Mutational analysis of a nanobody designed against a flavodoxin-like protein

The starting design was a 125-residue nanobody (VHH) that sat against the loops of a flavodoxin-like domain-containing protein from Candidatus Poseidoniales. All structures and outcomes described here are computational predictions, not laboratory measurements. Residues are numbered sequentially along each chain, not by an antibody convention.

Target: MIEKENQIGIYYGSQTGNAELLASDAGALATAYGFENKVAGLDEISVEEFSQNKFVIICTSTWGDGEQPDNAQEMYDMISEVSNDALSGTHFAVLGIGDTAFEMFCESAREWDSLLEQKGGLRTFERAECDVDYEDEADEWLVSTLELMKTEQEKED

Starting design: QVQLQESGGGLVQAGGSLRLSCAASGGTSSIAVVGWFRQAPGKEREFVAASLVRRDSTYYADSVRGRFTISRDNAKNTVYLEMNSLKPEDTAVYYCAAMLKLDDFVSRERFYDFWGQGTQVTVSS

Predicted complex (target, then binder):
């Protein structure tokens, strides 16, 4: 198992800023829980940086007919090509926003959730799939996720 | 101020086709999304399709997926709705709408700022 940095990477895929704001909120909350953390767009980091975190939170919206946001597609493709154990030792959770009017509701979040597990990550909490009035559900989910990540952090050292 | 004018409605037999046009004028460079909604007699207005102006992203309600195609001609500031395999339940007044600030929720009419007056589509059995 590869040693991971004891920190949370909080990464967003967003066209409109909604998922970016959720990631920013997650960062503020993570700091209140005592986590070292970095909030960034998925287009602002490297695969190496992504892979170094003990904890990862993905906040993403779904676009078009189930597509990744423009700023998420390249990282998604690069992570798809890493070894299937590259994220061993990483604990993750995915927060999705989408529109229930569409069949491909929250498909970006589903794809990220599946990919991180395929690459050796351990799911901390079931992914959230939020519709138009997402703020209360997302806030509750973030609190639950960070409490679970804090419990996991305290198991090591 | 953005103004929207629908055209191309009419009477068509079931299984037939029709193409609606939505011509935009006034401040059109500020439009992020053009959407189509429809309202059948006695029903609430519902989402049909949307096209992002600056991306090749399109959206369809499940009831029309595979039968309707939204497209745009940016030189003419016009969005089209090609409606194929029409059914009597497609009978409605069709509205074009414009969203100025892009949001994740293109199916929700509350995010659309400007609306056309509507064009009637009637599908006979």
């Amino acid at each position: 198992m590869i040693e991971k940095e004891n920190q949370i990477g909080i990464y967003y895929g967003s066209q409109t800023g909604n998922a970016e704001l959720l990631a920013s909120d997650a960062g503020a909350l993570a700091t209140a829980y005592g986590f070292e953390n970095k909030v960034a767009g998925l287009d602002e980091i490297s695969v190496e940086e992504f892979s170094q975190n003990k904890f990862v939170i993905i906040c993403t919206s779904t676009w078009g007919d189930g597509e990744q946001p423009d700023n998420a597609q390249e990282m998604y493709d690069m992570i798809s090509e890493v070894s299937n154990d590259a994220l061993s030792g990483t604990h993750f959770a995915v927060l999705g926003i989408g529109d229930t009017a569409f069949e491909m509701f929250c498909e970006s979040a589903r794809e990220w959730d599946s990919l991180l597990e395929q690459k050796g990550g351990l799911r901390t909490f079931e992914r959230a799939e939020c519709d138009v009035d997402y703020e209360d559900e997302a806030d509750e989910w973030l609190v639950s996720t960070l409490e679970l990540m804090k419990t996991e952090q305290e198991k090591e050292d | 101020q953005v103004q929207l004018q629908e055209s191309g409605g009419g009477l068509v037999q079931a299984g037939g086709s029709l193409r609606l046009s939505c011509a935009a004028s006034g401040g059109t460079s500020s439009i992020a999304v053009v959407g189509w909604f429809r309202q059948a007699p006695g029903k609430e207005r519902e989402f049909v399709a949307a096209s992002l102006v600056r991306r090749d992203s399109t959206y369809y309600a499940d009831s029309v997926r595979g039968r309707f195609t939204i497209s745009r001609d940016n030189a003419k500031n016009t969005v089209y709705l090609e409606m194929n395999s029409l059914k009597p339940e497609d009978t409605a007044v069709y509205y074009c709408a414009a969203m100025l600030k892009l949001d994740d929720f293109v199916s929700r009419e509350r995010f659309y700022d400007f609306w056309g007056q509507g064009t009637q589509v009637t599908v006979s059995s």

CDR3 made most of the contacts. Its Leu102, Asp103 and Asp104 met the target around Thr16, Asn18 and Trp63, and its residues 105 to 111 followed the target's Gly98 to Phe102 and Asp131 to Tyr134, an acidic stretch facing the binder's Arg108 and Arg110. In CDR2, Leu52 and Tyr59 lay against target Trp63, and Arg55 paired with target Asp70. The framework's Phe47 touched target Phe102, and its Arg65 paired with target Asp65. Each mutant was built on and compared with the baseline, the best design up to that point.

R54G+V106I was predicted to stabilize the complex. Position 54 in CDR2 had no consistent contact with the target as arginine or glycine, and position 106 in CDR3 rested on target Phe102 as valine or isoleucine. The larger isoleucine may have covered the ring better, or glycine may have eased the CDR2 turn, but their contributions could not be separated. Both mutations entered the baseline.

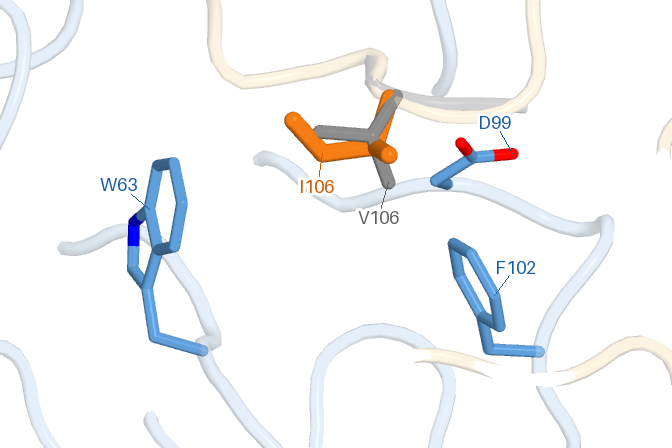
V106I near target Trp63, Asp99 and Phe102, with the old side chain in gray, the new one in orange and target residues in blue. Throughout, dashed lines are the polar contacts of just the one model drawn; the description keeps to bonds found in a majority of the models.

L52E, in CDR2, was predicted to stabilize the complex and was carried forward. Glutamate lay against target Trp63 as leucine had, while the binder's Arg55 gained a salt bridge to target Glu67. An added acid is not an obvious match for an acidic surface, so the benefit may have been indirect, through the positioning of Arg55.

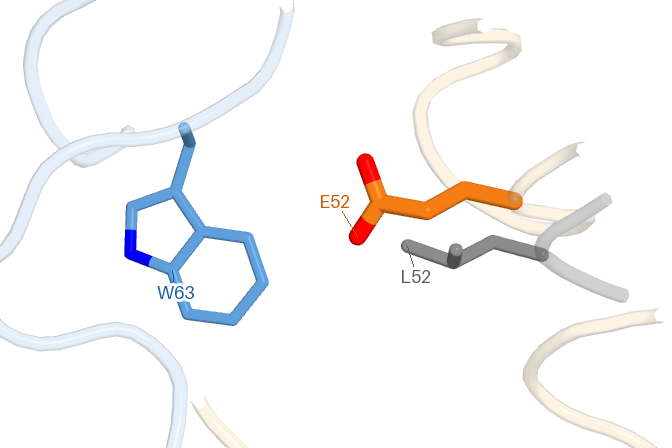
L52E beside target Trp63.

For Y59L, the prediction was a destabilized complex, and the baseline stood. Leucine kept this CDR2 position in contact with target Gly64 and Phe102 but lost tyrosine's hydrogen bond to the Gly64 backbone. The binder's Arg55 came against target Trp63, while Ile106 lost its contact with target Phe102 and its backbone hydrogen bond to target Asp99. Tyrosine thus appeared to supply a polar anchor and to help seat the neighboring CDR3.

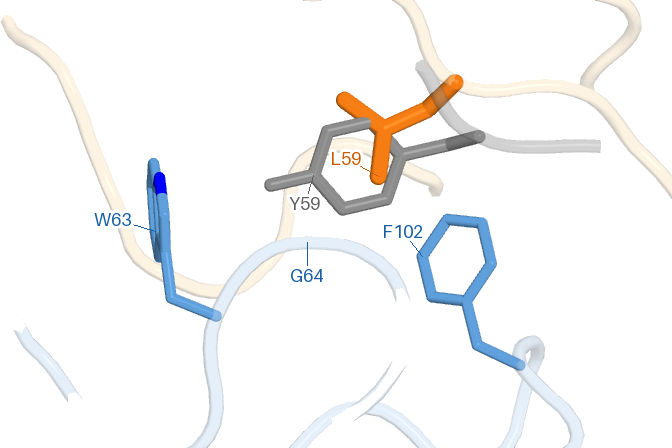
Y59L with target Trp63, Gly64 and Phe102.

D103G was predicted to destabilize the complex severely and was discarded. In the baseline, this CDR3 aspartate only grazed target Thr16, Asn18 and Trp63. Glycine still brushed Thr16 and Trp63, and the binder's Ile106 lost contact with Trp63. These small changes do not explain so large an effect, though glycine's flexibility may have loosened the loop.

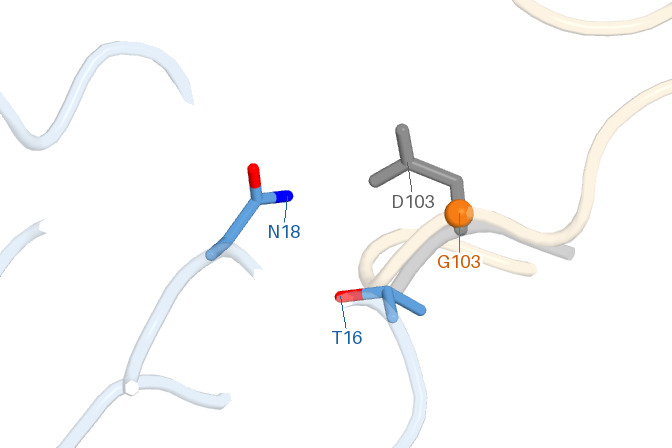
D103G near target Thr16 and Asn18.

L102F+F111L, both in CDR3, gave a strong predicted destabilization and was not kept. Phenylalanine at binder position 102 touched target Thr16 and Trp63 as leucine had, whereas Leu111 no longer reliably reached target Val132. The binder also lost the Arg55 salt bridge to target Glu67, the Tyr59 hydrogen bond to target Gly64 and the packing of Asp104 against target Asn18. Added bulk at one site or lost bulk at the other could have shifted the interface.

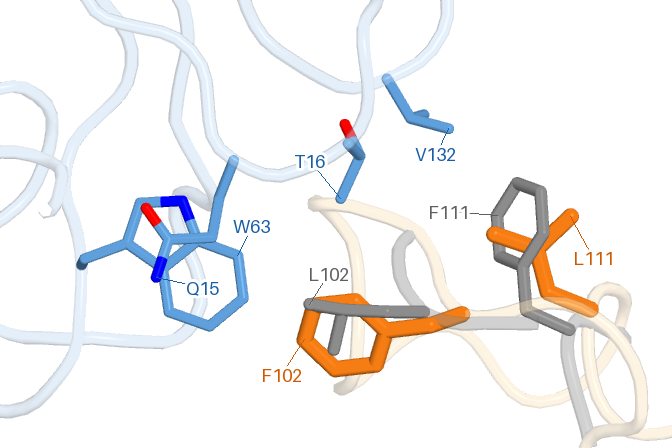
L102F+F111L with target Gln15, Thr16, Trp63 and Val132.

D104E was predicted to stabilize the complex. Aspartate at this CDR3 position had hydrogen-bonded to target Thr16 and Asn18 and lain against Trp63. Glutamate preserved these interactions and also reached target Ser61 and Ile97, both in strands. The binder's Ser57 gained a hydrogen bond to target Glu67, although Ile106 came away from target Trp63. The extra methylene probably let the side chain fill the site more deeply while its carboxylate kept the same partners. This mutant became the baseline.

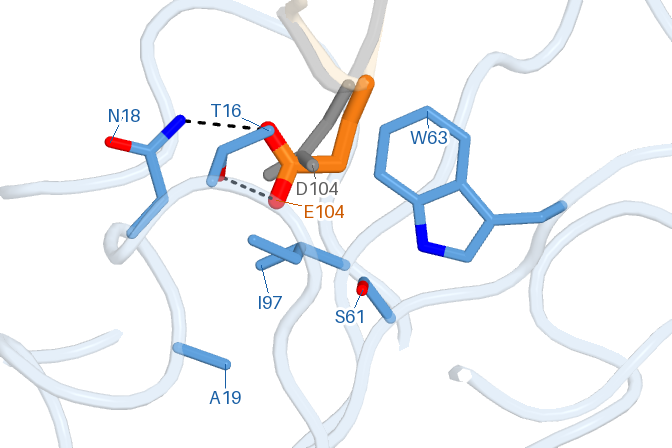
D104E among target Thr16, Asn18, Ala19, Ser61, Trp63 and Ile97.

With L102I, the complex was predicted to be destabilized, so leucine stayed. The binder's Leu102 had spanned target Thr16 and Trp63, but isoleucine contacted only Trp63. Since the residues are isomers, shape was the likely cause: isoleucine branches closer to the backbone and presents a narrower tip.

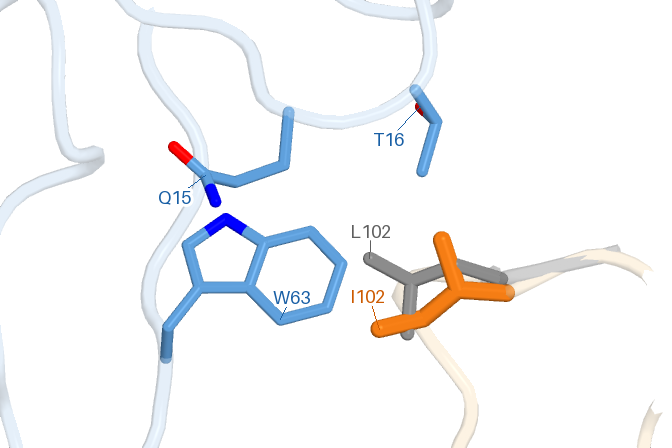
L102I beside target Gln15, Thr16 and Trp63.

F105R was predicted to destabilize the complex greatly and was dropped. The CDR3 phenylalanine had nestled among target Gly98, Asp99, Asp131, Val132 and Tyr134. Arginine retained only Val132 and formed no salt bridge with the nearby aspartates, and the binder's Phe111 also lost Val132. Despite its acidic surroundings, this site seemed to call for a broad nonpolar face more than a positive charge.

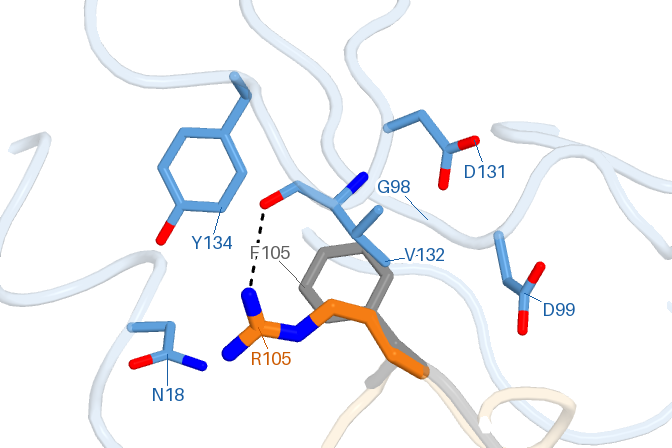
F105R among target Asn18, Gly98, Asp99, Asp131, Val132 and Tyr134.

T58V left the predicted stability essentially unchanged, and the baseline kept threonine. Either residue at this CDR2 position made only glancing contact with target Gly64. Valine has nearly the same shape with a methyl in place of the hydroxyl, which suggested that the hydroxyl contributed little.

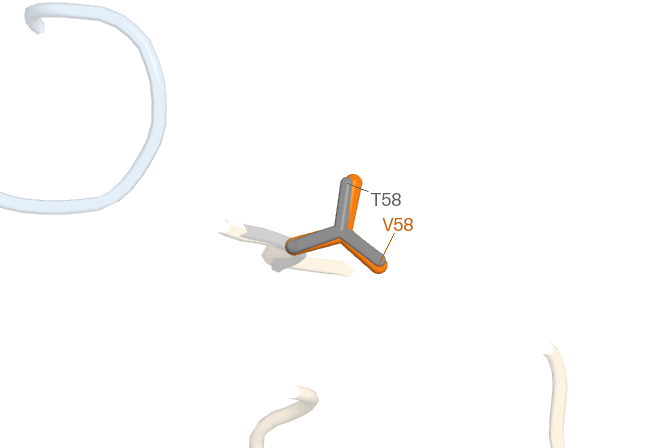
T58V, with no target residue close enough to be drawn.

F105L+R108K was predicted to destabilize the complex and was set aside. Leu105 touched target Asp99 and Val132 but missed Gly98, Asp131 and Tyr134, and the binder's Phe111 again lost Val132. Lys108 kept the salt bridge to target Asp99 but lost arginine's salt bridge to Asp131 and hydrogen bond to Thr100. Leucine covers less surface than phenylalanine, and an amine spans fewer partners than a guanidinium group, so either of these CDR3 mutations could have been responsible.

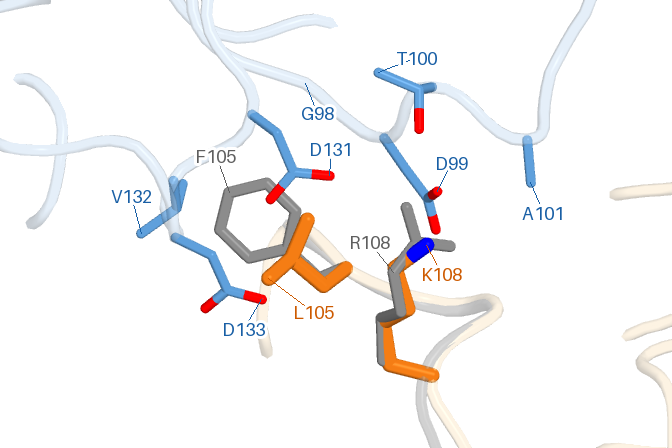
F105L+R108K with target Gly98 to Ala101 and Asp131 to Asp133.

Predicted destabilization followed R55I, which was not adopted. The CDR2 arginine had formed salt bridges with target Glu67 and Asp70, whereas isoleucine found no lasting partner. The binder's Ser57 also lost its hydrogen bond to Glu67, while Arg108 gained contact with target Val132. A short, uncharged side chain presumably had little to offer this acidic patch.

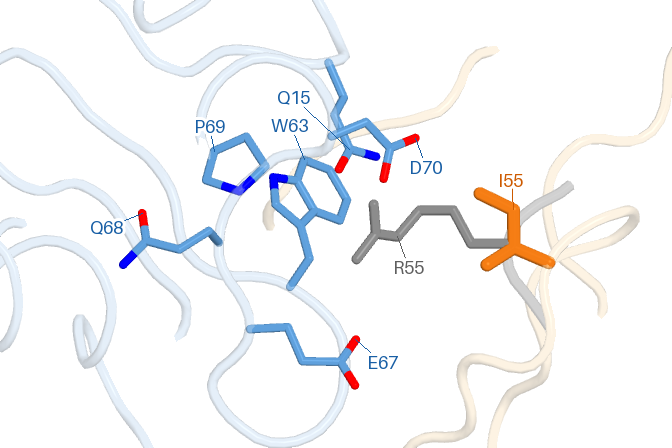
R55I near target Trp63, Glu67 and Asp70.

S107N was predicted to destabilize the complex sharply and was rejected. This CDR3 serine had hydrogen-bonded to target Asp99 through both backbone and side chain while resting against target Phe102. The mutant could not be placed reliably on the target, so its contacts were unknown. A plausible reading is that the close approach to Asp99 had room for a hydroxyl but not for the larger amide.

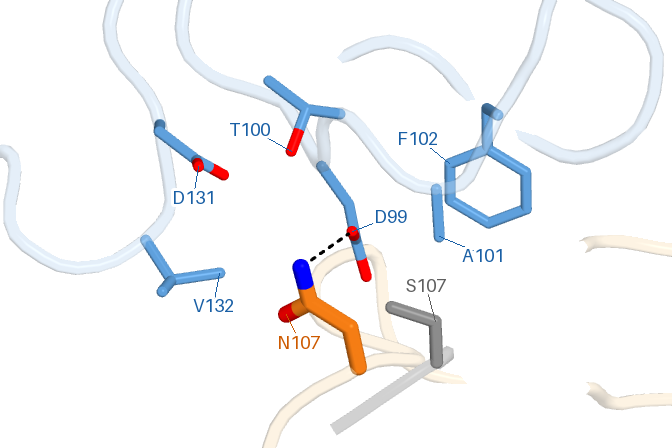
S107N with target Asp99 to Phe102, Asp131 and Val132.

R55F was predicted to destabilize the complex, and arginine remained. Phenylalanine merely skimmed target Asp70 and could not replace the salt bridges to it and Glu67. Taken with the isoleucine mutant, this suggested that the position depended on charge and that nonpolar bulk was no substitute.

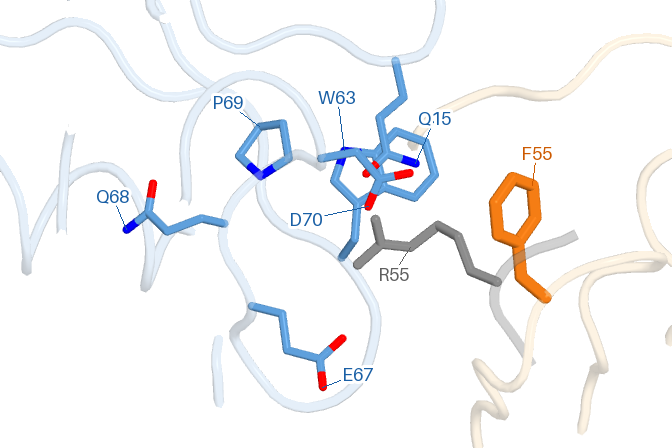
R55F near target Trp63, Glu67 and Asp70.

E52V+F111Y was predicted to cause a large destabilization and was not retained. In this baseline the binder's Glu52 lightly touched target Trp63 and Gly64; valine had no persistent contact. Tyr111 lay on target Val132 as phenylalanine had. The binder's Tyr59 switched its hydrogen bond from target Gly64 to Glu67, Ser57 lost its bond to Glu67, Glu104 withdrew from target Ile97, and Asp103 gained a bond to target Asn18. The rearrangement in CDR2 hinted at position 52, but neither mutation was tested alone.

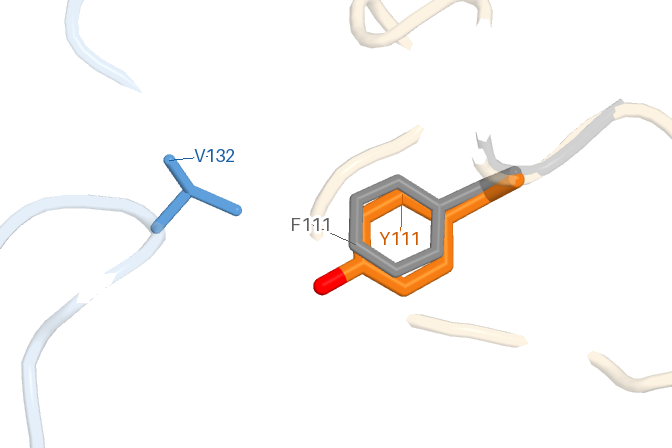
F111Y, from E52V+F111Y, beside target Val132.

For Y59I, the complex was predicted to be strongly destabilized, and the baseline was unchanged. Isoleucine touched target Gly64 and Phe102 but gave up Trp63 and the hydrogen bond to the Gly64 backbone. The binder's Ser57 and Ile106 lost their hydrogen bonds to target Glu67 and Asp99, respectively, and Glu104 left target Ile97 while gaining a bond to Ser61. As with leucine, an aliphatic residue seemed unable to stand in for the ring and hydroxyl.

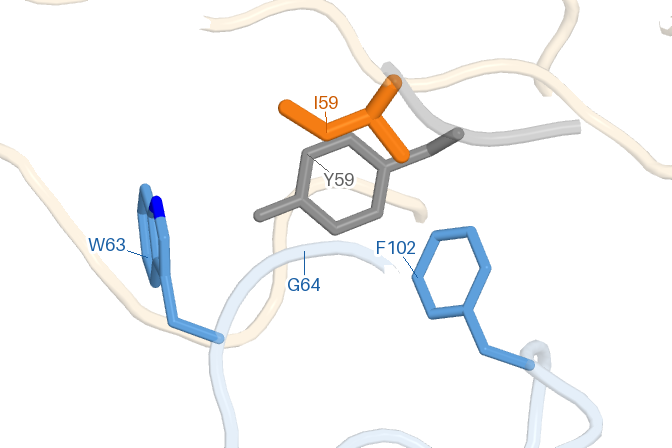
Y59I with target Trp63, Gly64 and Phe102.

E52S+E104D was predicted to destabilize the complex markedly and was discarded. Ser52 lacked glutamate's light contact with the target. Asp104 still hydrogen-bonded to target Thr16 and Asn18 but no longer packed against Asn18, Ser61, Trp63 or Ile97. The binder's Ser57 lost its bond to target Glu67, while Asp103 bonded to target Asn18 and Arg108 met target Val132. Reversing D104E probably explained part of the loss, and the share due to serine was unresolved.

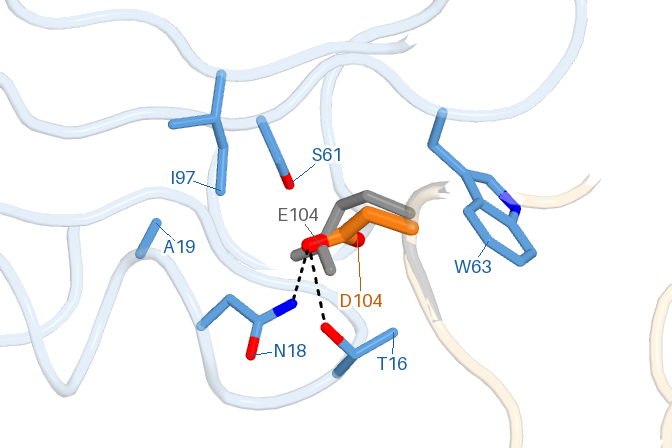
E104D, from E52S+E104D, among target Thr16, Asn18, Ala19, Ser61, Trp63 and Ile97.

Y59W was predicted to destabilize the complex, so tyrosine was kept. Tryptophan preserved the packing against target Trp63, Gly64 and Phe102, but not the hydrogen bond to Gly64. The binder's Ser57 moved its bond from target Glu67 to Trp63, Asp103 bonded to target Asn18, and Glu104 bonded to target Ser61 but lost Ile97. Every replacement of Tyr59 had lost the Gly64 bond, suggesting that an aromatic ring needed the hydroxyl as well.

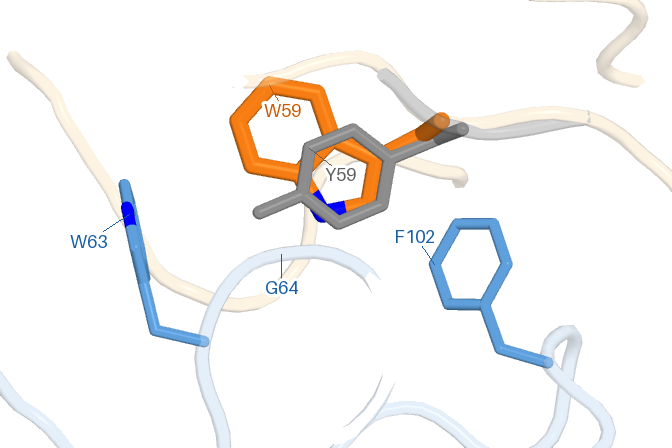
Y59W with target Trp63, Gly64 and Phe102.

F105M+F111P led to a severe predicted destabilization and was not carried forward. No dependable binding arrangement emerged, so new contacts could not be assigned. The mutations removed the CDR3 ring lying among target Gly98, Asp99, Asp131, Val132 and Tyr134, and the ring adjoining Val132. Methionine lacks a flat face and proline constrains the backbone, so either could have unsettled the loop.

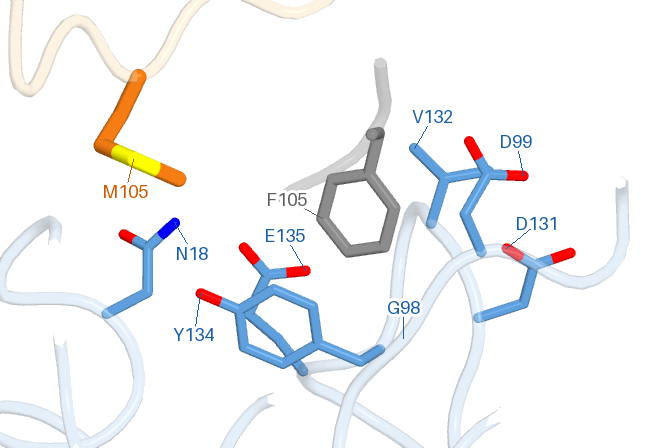
F105M, from F105M+F111P, laid onto the earlier design's pose with target Gly98, Asp99, Asp131, Val132 and Tyr134 among the residues drawn.

The best design overall carried L52E+R54G+D104E+V106I. It was predicted to form a far more stable complex than the starting design, and its interface was modelled with confidence.

Final design: QVQLQESGGGLVQAGGSLRLSCAASGGTSSIAVVGWFRQAPGKEREFVAASEVGRDSTYYADSVRGRFTISRDNAKNTVYLEMNSLKPEDTAVYYCAAMLKLDEFISRERFYDFWGQGTQVTVSS

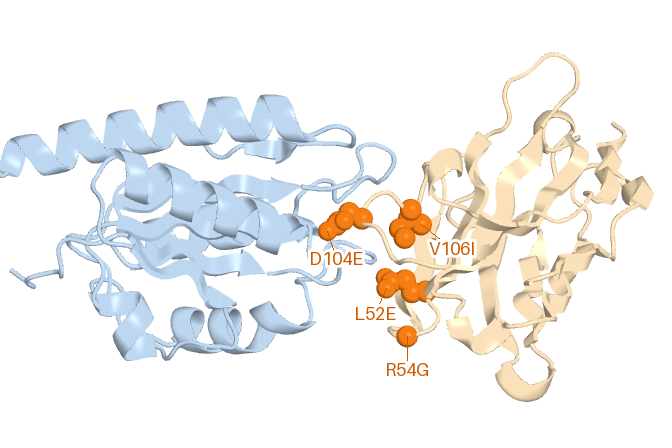
The whole final complex, with the target in pale blue, the binder in pale orange and the side chains that differ from the start as orange spheres.

For this target, the predictions favored a CDR3 with glutamate at 104, long enough to reach target Ser61 and Ile97 while hydrogen-bonding to Thr16 and Asn18. They favored phenylalanine at 105 between the target's Gly98 and Tyr134, a small serine at 107 against target Asp99, and leucine at 102 across target Thr16 and Trp63. In CDR2, they favored tyrosine at 59 for the target's Gly64 backbone, arginine at 55 for target Glu67 and Asp70, and glutamate at 52, perhaps as indirect support. The binder's Gly54, Ile106, Arg108 and Phe111 were supported only by paired mutations, and position 58 tolerated valine. The predictions argued against nonpolar residues at 55, leucine, isoleucine or tryptophan at 59, isoleucine at 102, arginine at 105 and asparagine at 107. They also disfavored glycine in place of the binder's Asp103, even though that residue had little direct contact with the target.